# Nanobody substitutions against a bacterial KNR4-like protein

The target is a bacterial KNR4-like cell wall assembly/cell proliferation coordinating protein.

Target sequence: MKIKEFINFLENKMKTKPNLFLFRDNEPKATIEDVNNIEKILLGKLPESFIEFQIKFGGGTFGFAEIFSVCENSDFYVLNNENVLEKDFFPVSDDQCGGVYCFKKNNEKFEDKIYYLDLSNLEVIVEETEFNFIQMFMKLAFNK

Starting nanobody, numbered sequentially along the chain like the target: EVQLVESGGGLVQAGGSLRLSCVASGIDSGIYFYAWYRQPPGNERDWVATINSRRTKYADSVKGRFTVSRDNAKNTLYLQMNSLEPEDTATYYCWDFYNEIWGQGTLVTVSS

Computed backbone of the complex, before any changes:
Amino acid sequence: MKIKEFINFLENKMKTKPNLFLFRDNEPKATIEDVNNIEKILLGKLPESFIEFQIKFGGGTFGFAEIFSVCENSDFYVLNNENVLEKDFFPVSDDQCGGVYCFKKNNEKFEDKIYYLDLSNLEVIVEETEFNFIQMFMKLAFNK
Amino acid sequence: EVQLVESGGGLVQAGGSLRLSCVASGIDSGIYFYAWYRQPPGNERDWVATINSRRTKYADSVKGRFTVSRDNAKNTLYLQMNSLEPEDTATYYCWDFYNEIWGQGTLVTVSS
Repeated sequence: MKIKEFINFLENKMKTKPNLFLFRDNEPKATIEDVNNIEKILLGKLPESFIEFQIKFGGGTFGFAEIFSVCENSDFYVLNNENVLEKDFFPVSDDQCGGVYCFKKNNEKFEDKIYYLDLSNLEVIVEETEFNFIQMFMKLAFNK
Repeated sequence: EVQLVESGGGLVQAGGSLRLSCVASGIDSGIYFYAWYRQPPGNERDWVATINSRRTKYADSVKGRFTVSRDNAKNTLYLQMNSLEPEDTATYYCWDFYNEIWGQGTLVTVSS
């Protein structure tokens, strides 16, 4: 699924099944400046699909998923002081069970491939998934 | 197989209280993303309240009178209904967002 198709699908889902999105009050949408600031701080470019998602929707709660926000004024802001970042990983979604879905940076670019970091123990365990951002979102937010 | 069974309904006078239960069997992760709905006689099913991992939201008509809670040791969702009004008369259903299933409902009748 391409990002434009995904955005249209998600907008339609929000209209037809509003109870899945009941907890999305007041989530800010990202500006290009918000994205640029995060990329400067992390010394890495974010995937285009994730950037377009952040500009269109921001972060926050979507069905069963919580998506981190690049917006400093969001309660889901990715760089809040308690969001532990492993080196070269950008957190995308907290599973609320001690794990985090992330992009991984390679040569100043975060690739559109999801890694799962298990932070529930003293040793962090990293697992490469088969998902890109949209695939992960669909699985987590809608059990697809 | 996941099944939801509501209980605790009955006849109550206006101003009274009831606590409804929804017991989930066959679930893996406990009560996570659930809702209460109600269907007044001869009407469509109306949303009452929703709970997720962090927060609860209520319909305006029940806010301040109804409270949702859960006990994951018992896989049970609760609806505490206080200050009941005749307009609260309905069959109450629980809904599991993950498995997309309804319970069979429990009838609440509030007499004036």

All structures and binding effects here are computed estimates that only experiments could confirm.

## The CDR2 and CDR3 contacts

Problem: With the starting binder as our reference, does Lys57→Ala/Tyr98→Ser reduce predicted affinity?

Solution: Yes, it reduces it. In CDR2, Lys57 lies against the target's Leu22 and Phe23, hydrogen-bonds to the Leu22 backbone and forms a salt bridge with Asp25. In CDR3, Tyr98 touches the target's Phe64 and hydrogen-bonds to Asn143. The short replacements probably cannot reach these partners, but the mutant has no reliable pose, and either could be responsible.

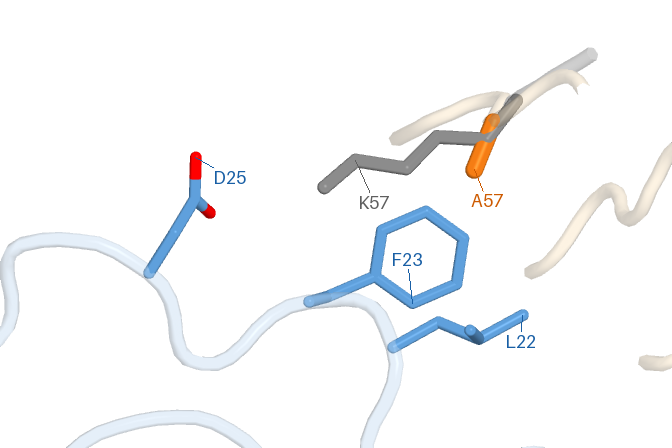
Lys57→Ala beside the target's Leu22, Phe23 and Asp25, with the old side chain gray, the new one orange and target residues blue. In every panel, a dashed line is a polar contact in that particular model; some don't hold up in repeat predictions, and the text doesn't count them.

Problem: What happens to binding if we go with Ser53→Asn?

Solution: Nothing much; predicted binding is roughly unchanged. Both small polar side chains hydrogen-bond from CDR2 to the target's Gln96. We keep the reference, as we do whenever a mutant fails to improve on it.

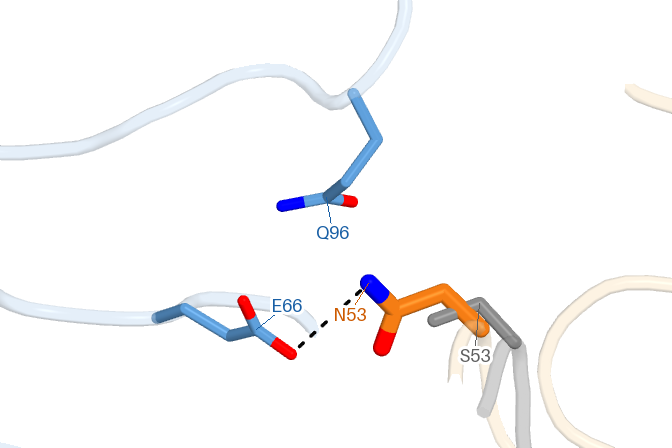
Ser53→Asn near the target's Glu66 and Gln96.

Problem: True or false: with Ser53→Thr/Lys57→Asn/Phe97→Ile, the binder no longer binds as well as the reference.

Solution: True, it is predicted to bind far less well. Lys57's salt bridge needs a charge that asparagine lacks, and CDR3's Phe97 gives up the ring that rests on the target's Asn19, Leu20 and Phe64. With no dependable pose, we cannot apportion the loss among the three substitutions.

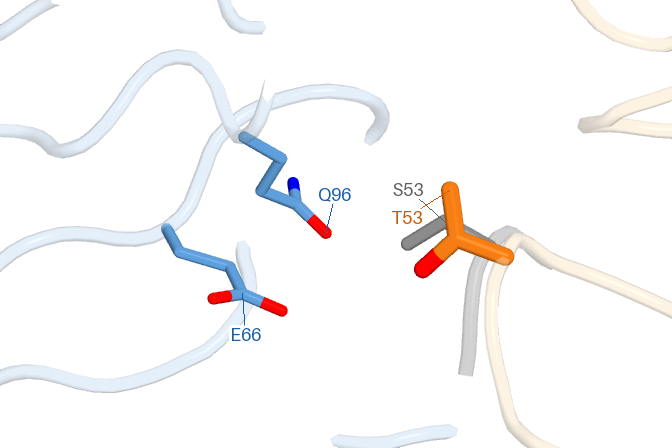
Ser53→Thr, laid onto the earlier pose, near the target's Glu66 and Gln96.

Problem: Does Ser53→Leu/Tyr98→Ile strengthen the binder's hold?

Solution: No, modelled binding gets much weaker. Neither hydrocarbon side chain can make its predecessor's hydrogen bond, to the target's Gln96 or Asn143 respectively. That is only a possible cause, since the mutant's placement is uncertain.

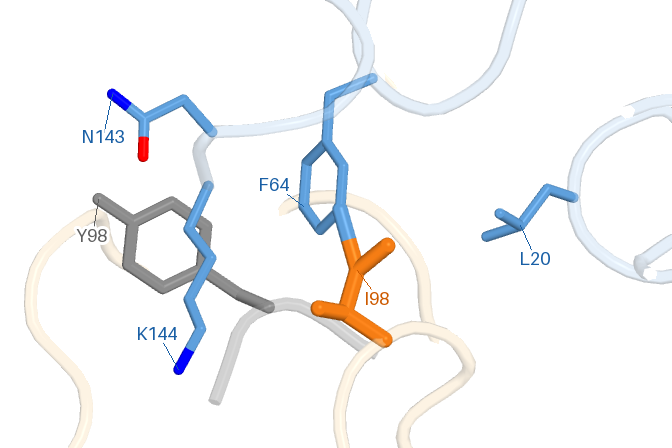
Tyr98→Ile among the target's Leu20, Phe64, Asn143 and Lys144.

## Around the target's Asn19 to Phe23

Problem: Would Phe33→Tyr make the binder better?

Solution: Probably not; the prediction looks unchanged. In CDR1, Phe33 sits against the target's Leu20, Gly63 and Phe64. Tyrosine hydrogen-bonds to the backbone of Asn19 and Leu20 and packs against Phe23 and Phe64, while the binder's Arg55 gains a salt bridge to Asp25. The new bonds may merely offset the altered packing.

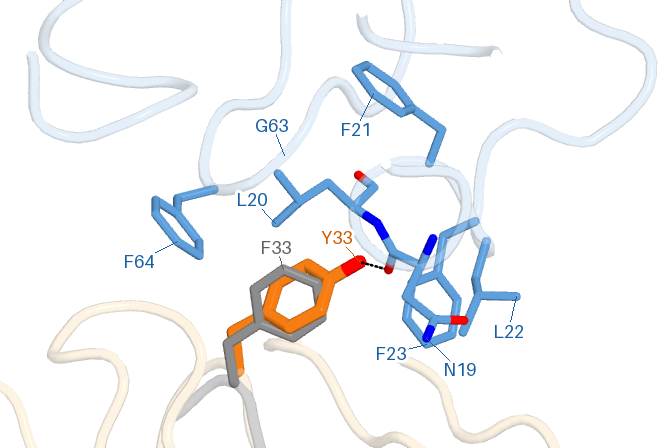
Phe33→Tyr with the target's Asn19 to Phe23, Gly63 and Phe64.

Problem: True or false: relative to the reference, Thr50→Leu/Glu100→Lys would favor binding.

Solution: False; it is expected to disfavor binding strongly. CDR2's Thr50 nestles against the target's Leu22 and Phe23, and CDR3's Glu100 grazes Lys17. Leucine removes a hydroxyl, and lysine brings like charges together. Either might matter, and no trustworthy pose emerges to guide us.

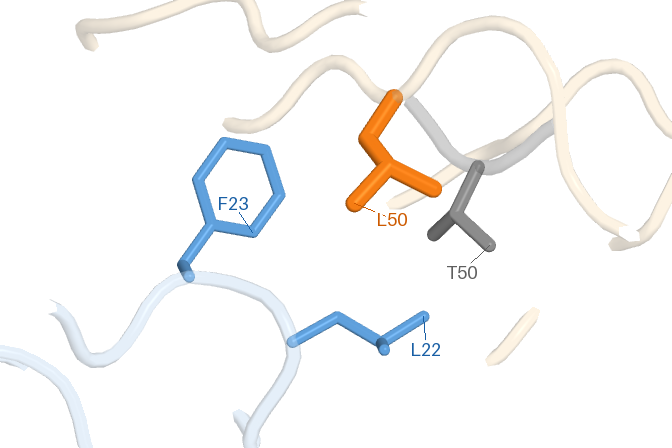
Thr50→Leu beside the target's Leu22 and Phe23.

Problem: Does Thr50→Asn alone reduce predicted affinity?

Solution: Yes, sharply. The binder has no convincing placement, so we can only infer that a small polar amide suits the target's greasy Leu22 and Phe23 poorly.

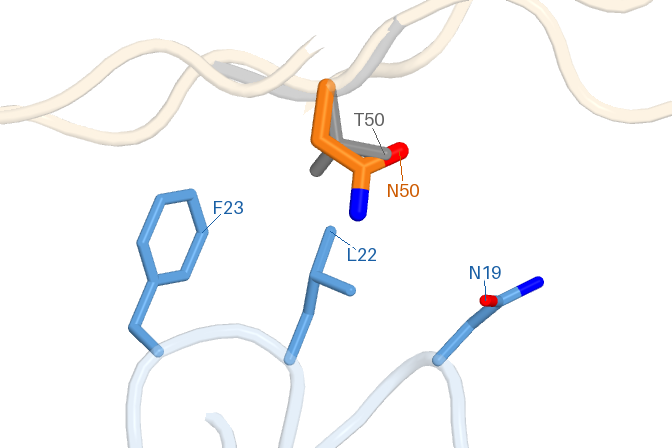
Thr50→Asn, laid onto the earlier pose, near the target's Asn19, Leu22 and Phe23.

Problem: What happens to binding with Phe33→Tyr/Ile51→Leu/Ser53→Asn?

Solution: It improves in the prediction, and this mutant becomes the reference. Tyr33 now makes both backbone hydrogen bonds while touching the target's Leu20, Phe23, Gly63 and Phe64. Asn53 keeps the bond to Gln96, and CDR2's Leu51, like isoleucine, only brushes Phe23. Tyr33 and Asn53 are each neutral alone and Leu51 is untested alone, so the credit belongs to the combination.

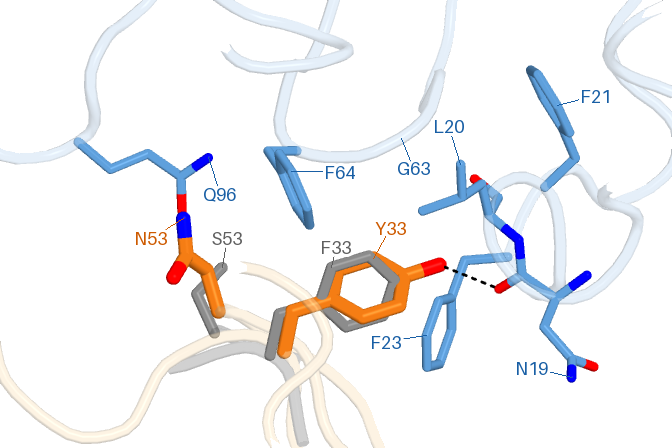
Phe33→Tyr and Ser53→Asn with target residues including Asn19, Leu20, Phe64 and Gln96.

## Around the target's Phe64 and Cys97

Problem: True or false: with Phe97→Tyr, the binder no longer binds as well as the reference.

Solution: False; it is predicted to bind about as well. The ring still meets the target's Asn19 and Phe64, though no longer Leu20, and the added hydroxyl finds no hydrogen-bond partner on the target.

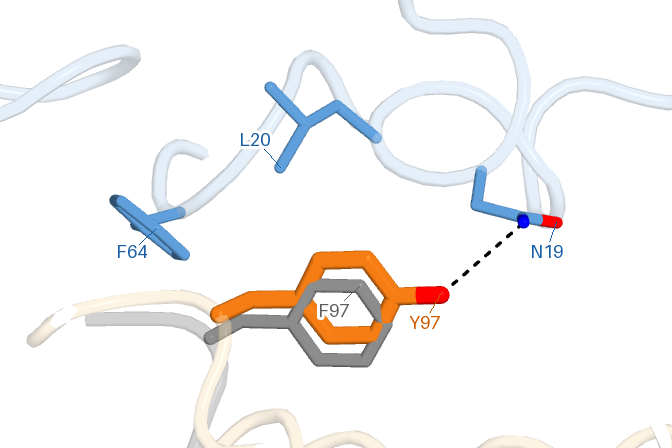
Phe97→Tyr beside the target's Asn19, Leu20 and Phe64.

Problem: Does Gly30→Arg strengthen the binder's hold?

Solution: Yes, it strengthens modelled binding, and we carry it forward. This CDR1 glycine has no lasting contact, whereas arginine reaches the target's Cys97. The binder's Ile31 also comes against Phe64, while framework Trp47 leaves Leu22. Added reach is a plausible explanation, as Arg30 forms no salt bridge.

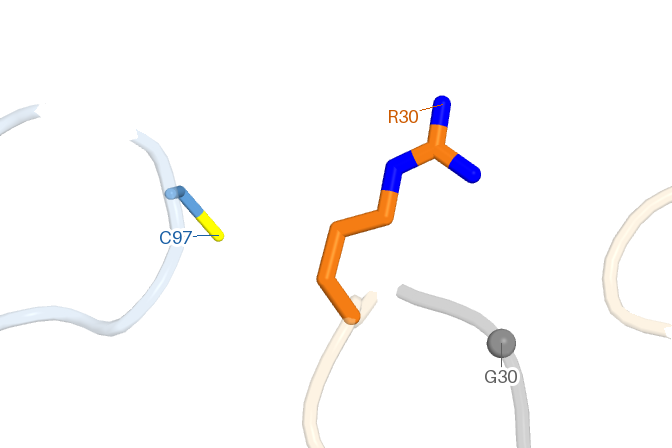
Gly30→Arg near the target's Cys97, with the old binder laid onto the new pose.

Problem: Would Tyr98→Thr make the binder better?

Solution: Probably not; the prediction looks far worse. No reliable pose remains. Threonine has a hydroxyl too, but is presumably too short to cover the target's Phe64 and reach Asn143 as tyrosine does.

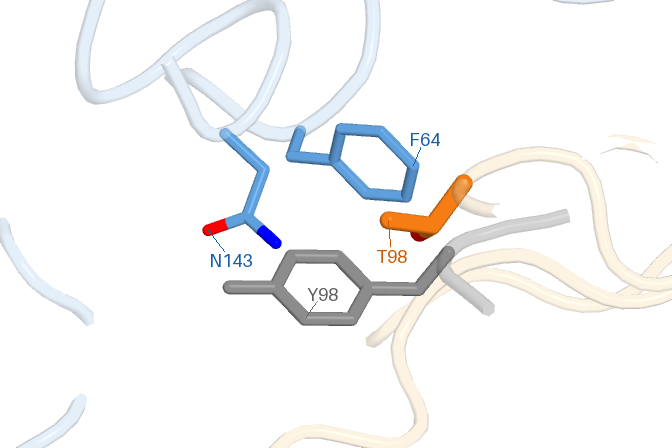
Tyr98→Thr beside the target's Phe64 and Asn143.

Problem: True or false: relative to the reference, Tyr33→Met/Tyr98→Leu would favor binding.

Solution: False; computed binding is essentially unaffected. Met33 still packs against the target's Leu20, Phe23 and Phe64, and Leu98 against Phe64 and Asn143, though both tyrosines' hydrogen bonds disappear. The binder's Trp47 regains Leu22, while Asn53 loses its bond to Gln96. Packing seems to matter more at 33 and 98 than hydrogen bonding.

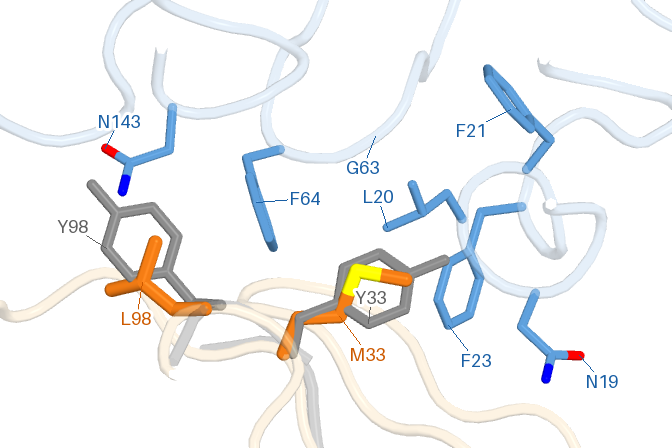
Tyr33→Met and Tyr98→Leu with target residues including Leu20, Phe23, Phe64 and Asn143.

## Charged and polar positions across the loops

Problem: Does Arg55→Lys reduce predicted affinity?

Solution: No, it leaves it about as is. This CDR2 position keeps its packing against the target's Phe23 and its salt bridge to Asp25. The lost hydrogen bond to the Phe23 backbone appears dispensable.

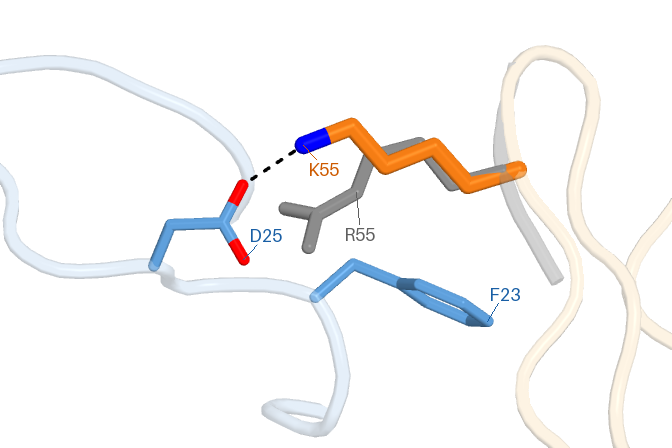
Arg55→Lys beside the target's Phe23 and Asp25.

Problem: What happens to binding if we go with Phe97→Glu?

Solution: Predicted binding improves, giving us a new reference. Glutamate touches the target's Leu20 and Phe64 but drops phenylalanine's contact with Asn19. Elsewhere in the binder, Tyr98 gains a backbone hydrogen bond to Asn143, Trp47 returns to Leu22, and Asn53 loses its bond to Gln96. CDR3 may settle better, but Glu97's own contacts do not explain the gain.

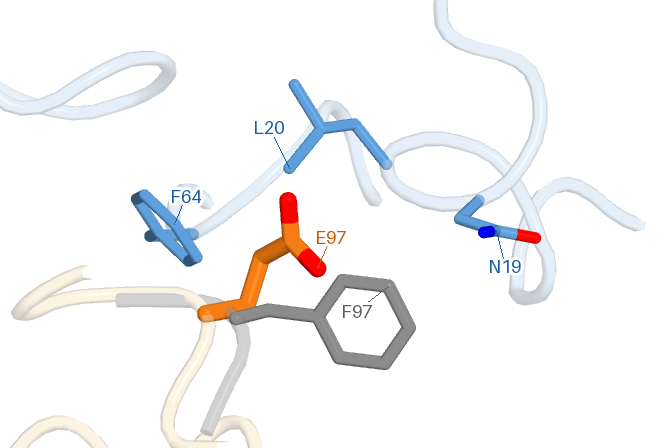
Phe97→Glu beside the target's Asn19, Leu20 and Phe64.

Problem: True or false: with Tyr33→Asn, the binder no longer binds as well as the reference.

Solution: True, it is expected to bind far less well, and its pose becomes uncertain. Tyr33 bonds to the target's Asn19 backbone and fills the space among Leu20, Phe23 and Phe64. Since phenylalanine and methionine also serve here, asparagine is probably too small and polar.

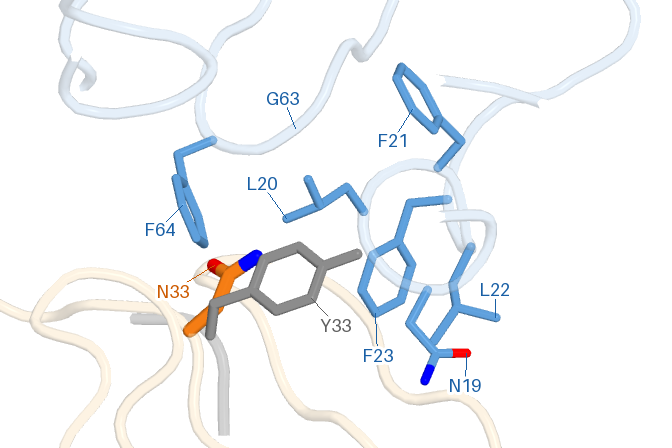
Tyr33→Asn with the target's Asn19 to Phe23, Gly63 and Phe64.

Problem: Does Asn53→Asp strengthen the binder's hold?

Solution: No, modelled binding gets weaker. Asn53 rests against the target's Gln96, which aspartate hardly reaches. The binder's Arg54 also stops packing against Glu66, and Tyr98 loses its backbone bond to Asn143. A negative charge may be unwelcome near the target's acidic Glu66, Asp94 and Asp95.

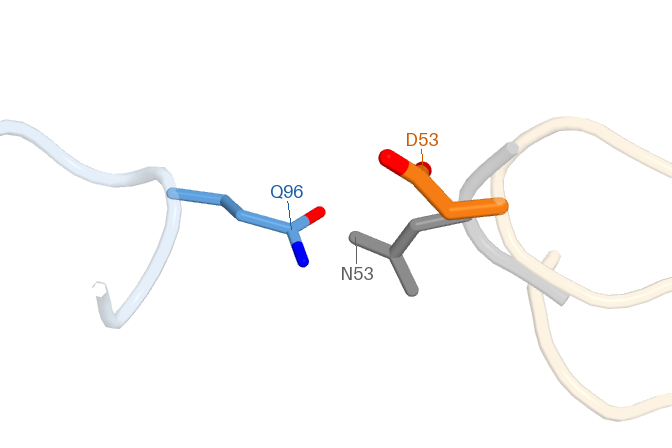
Asn53→Asp beside the target's Gln96.

Problem: Would Thr50→Tyr/Tyr98→Arg make the binder better?

Solution: Probably, yes, and this mutant becomes the reference. Tyr50 keeps threonine's contacts with the target's Leu22 and Phe23, and adds packing and a hydrogen bond to Asn19. Arg98 preserves tyrosine's contacts with Phe64 and Asn143, hydrogen bonds included. The binder's Tyr33 gains Gly63 and a bond to the Leu20 backbone, while Trp47 leaves Leu22. Neither substitution is tested alone, so the gain belongs to the pair.

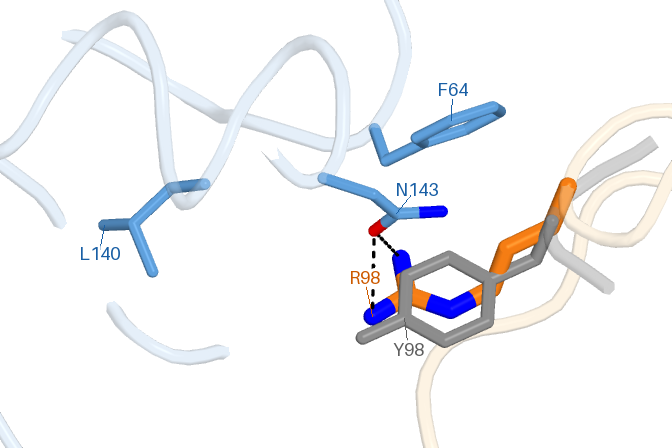
Tyr98→Arg among the target's Phe64, Leu140 and Asn143.

## What the target wants from a binder

The best design carries Gly30→Arg/Phe33→Tyr/Thr50→Tyr/Ile51→Leu/Ser53→Asn/Phe97→Glu/Tyr98→Arg. It is predicted to bind far better than the start, with a confidently modelled interface.

Final sequence: EVQLVESGGGLVQAGGSLRLSCVASGIDSRIYYYAWYRQPPGNERDWVAYLNNRRTKYADSVKGRFTVSRDNAKNTLYLQMNSLEPEDTATYYCWDERNEIWGQGTLVTVSS

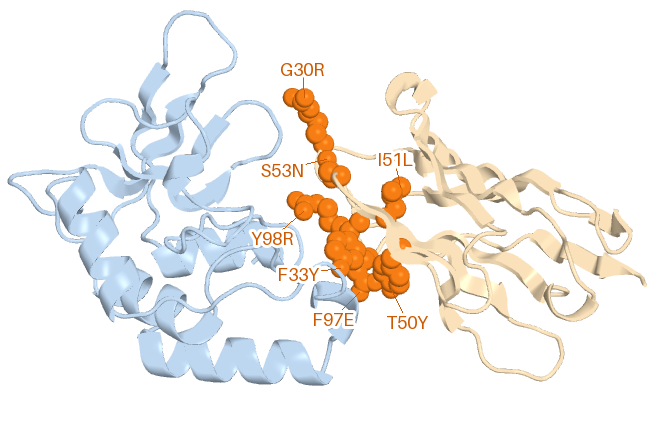
The final complex, with the target pale blue, the binder pale orange and side chains that differ from the start as orange spheres.

The predictions favor covering the target's hydrophobic Leu20, Leu22, Phe23 and Phe64 while hydrogen-bonding to Asn19. Binder position 33 needs a large, mostly nonpolar side chain, and the best design uses tyrosine both there and at 50, supported by framework Tyr37. Position 98 favors enough reach to span the target's Phe64 and Asn143, as with tyrosine, leucine or arginine. Glutamate is preferred to an aromatic ring at 97, and arginine to glycine at 30.

Around this core, the models pair opposite charges: the binder's Arg54 with the target's Glu66, Arg55 (or lysine) and Lys57 with Asp25, and Glu100 with Lys17. Position 53 accepts a small, neutral polar residue.

The predictions argue against asparagine at 33 or 50, aspartate at 53 and threonine at 98. Losing Lys57, reversing the charge at 100, or placing leucine at 50 or serine or isoleucine at 98 also looks risky, though that evidence comes only from combined substitutions.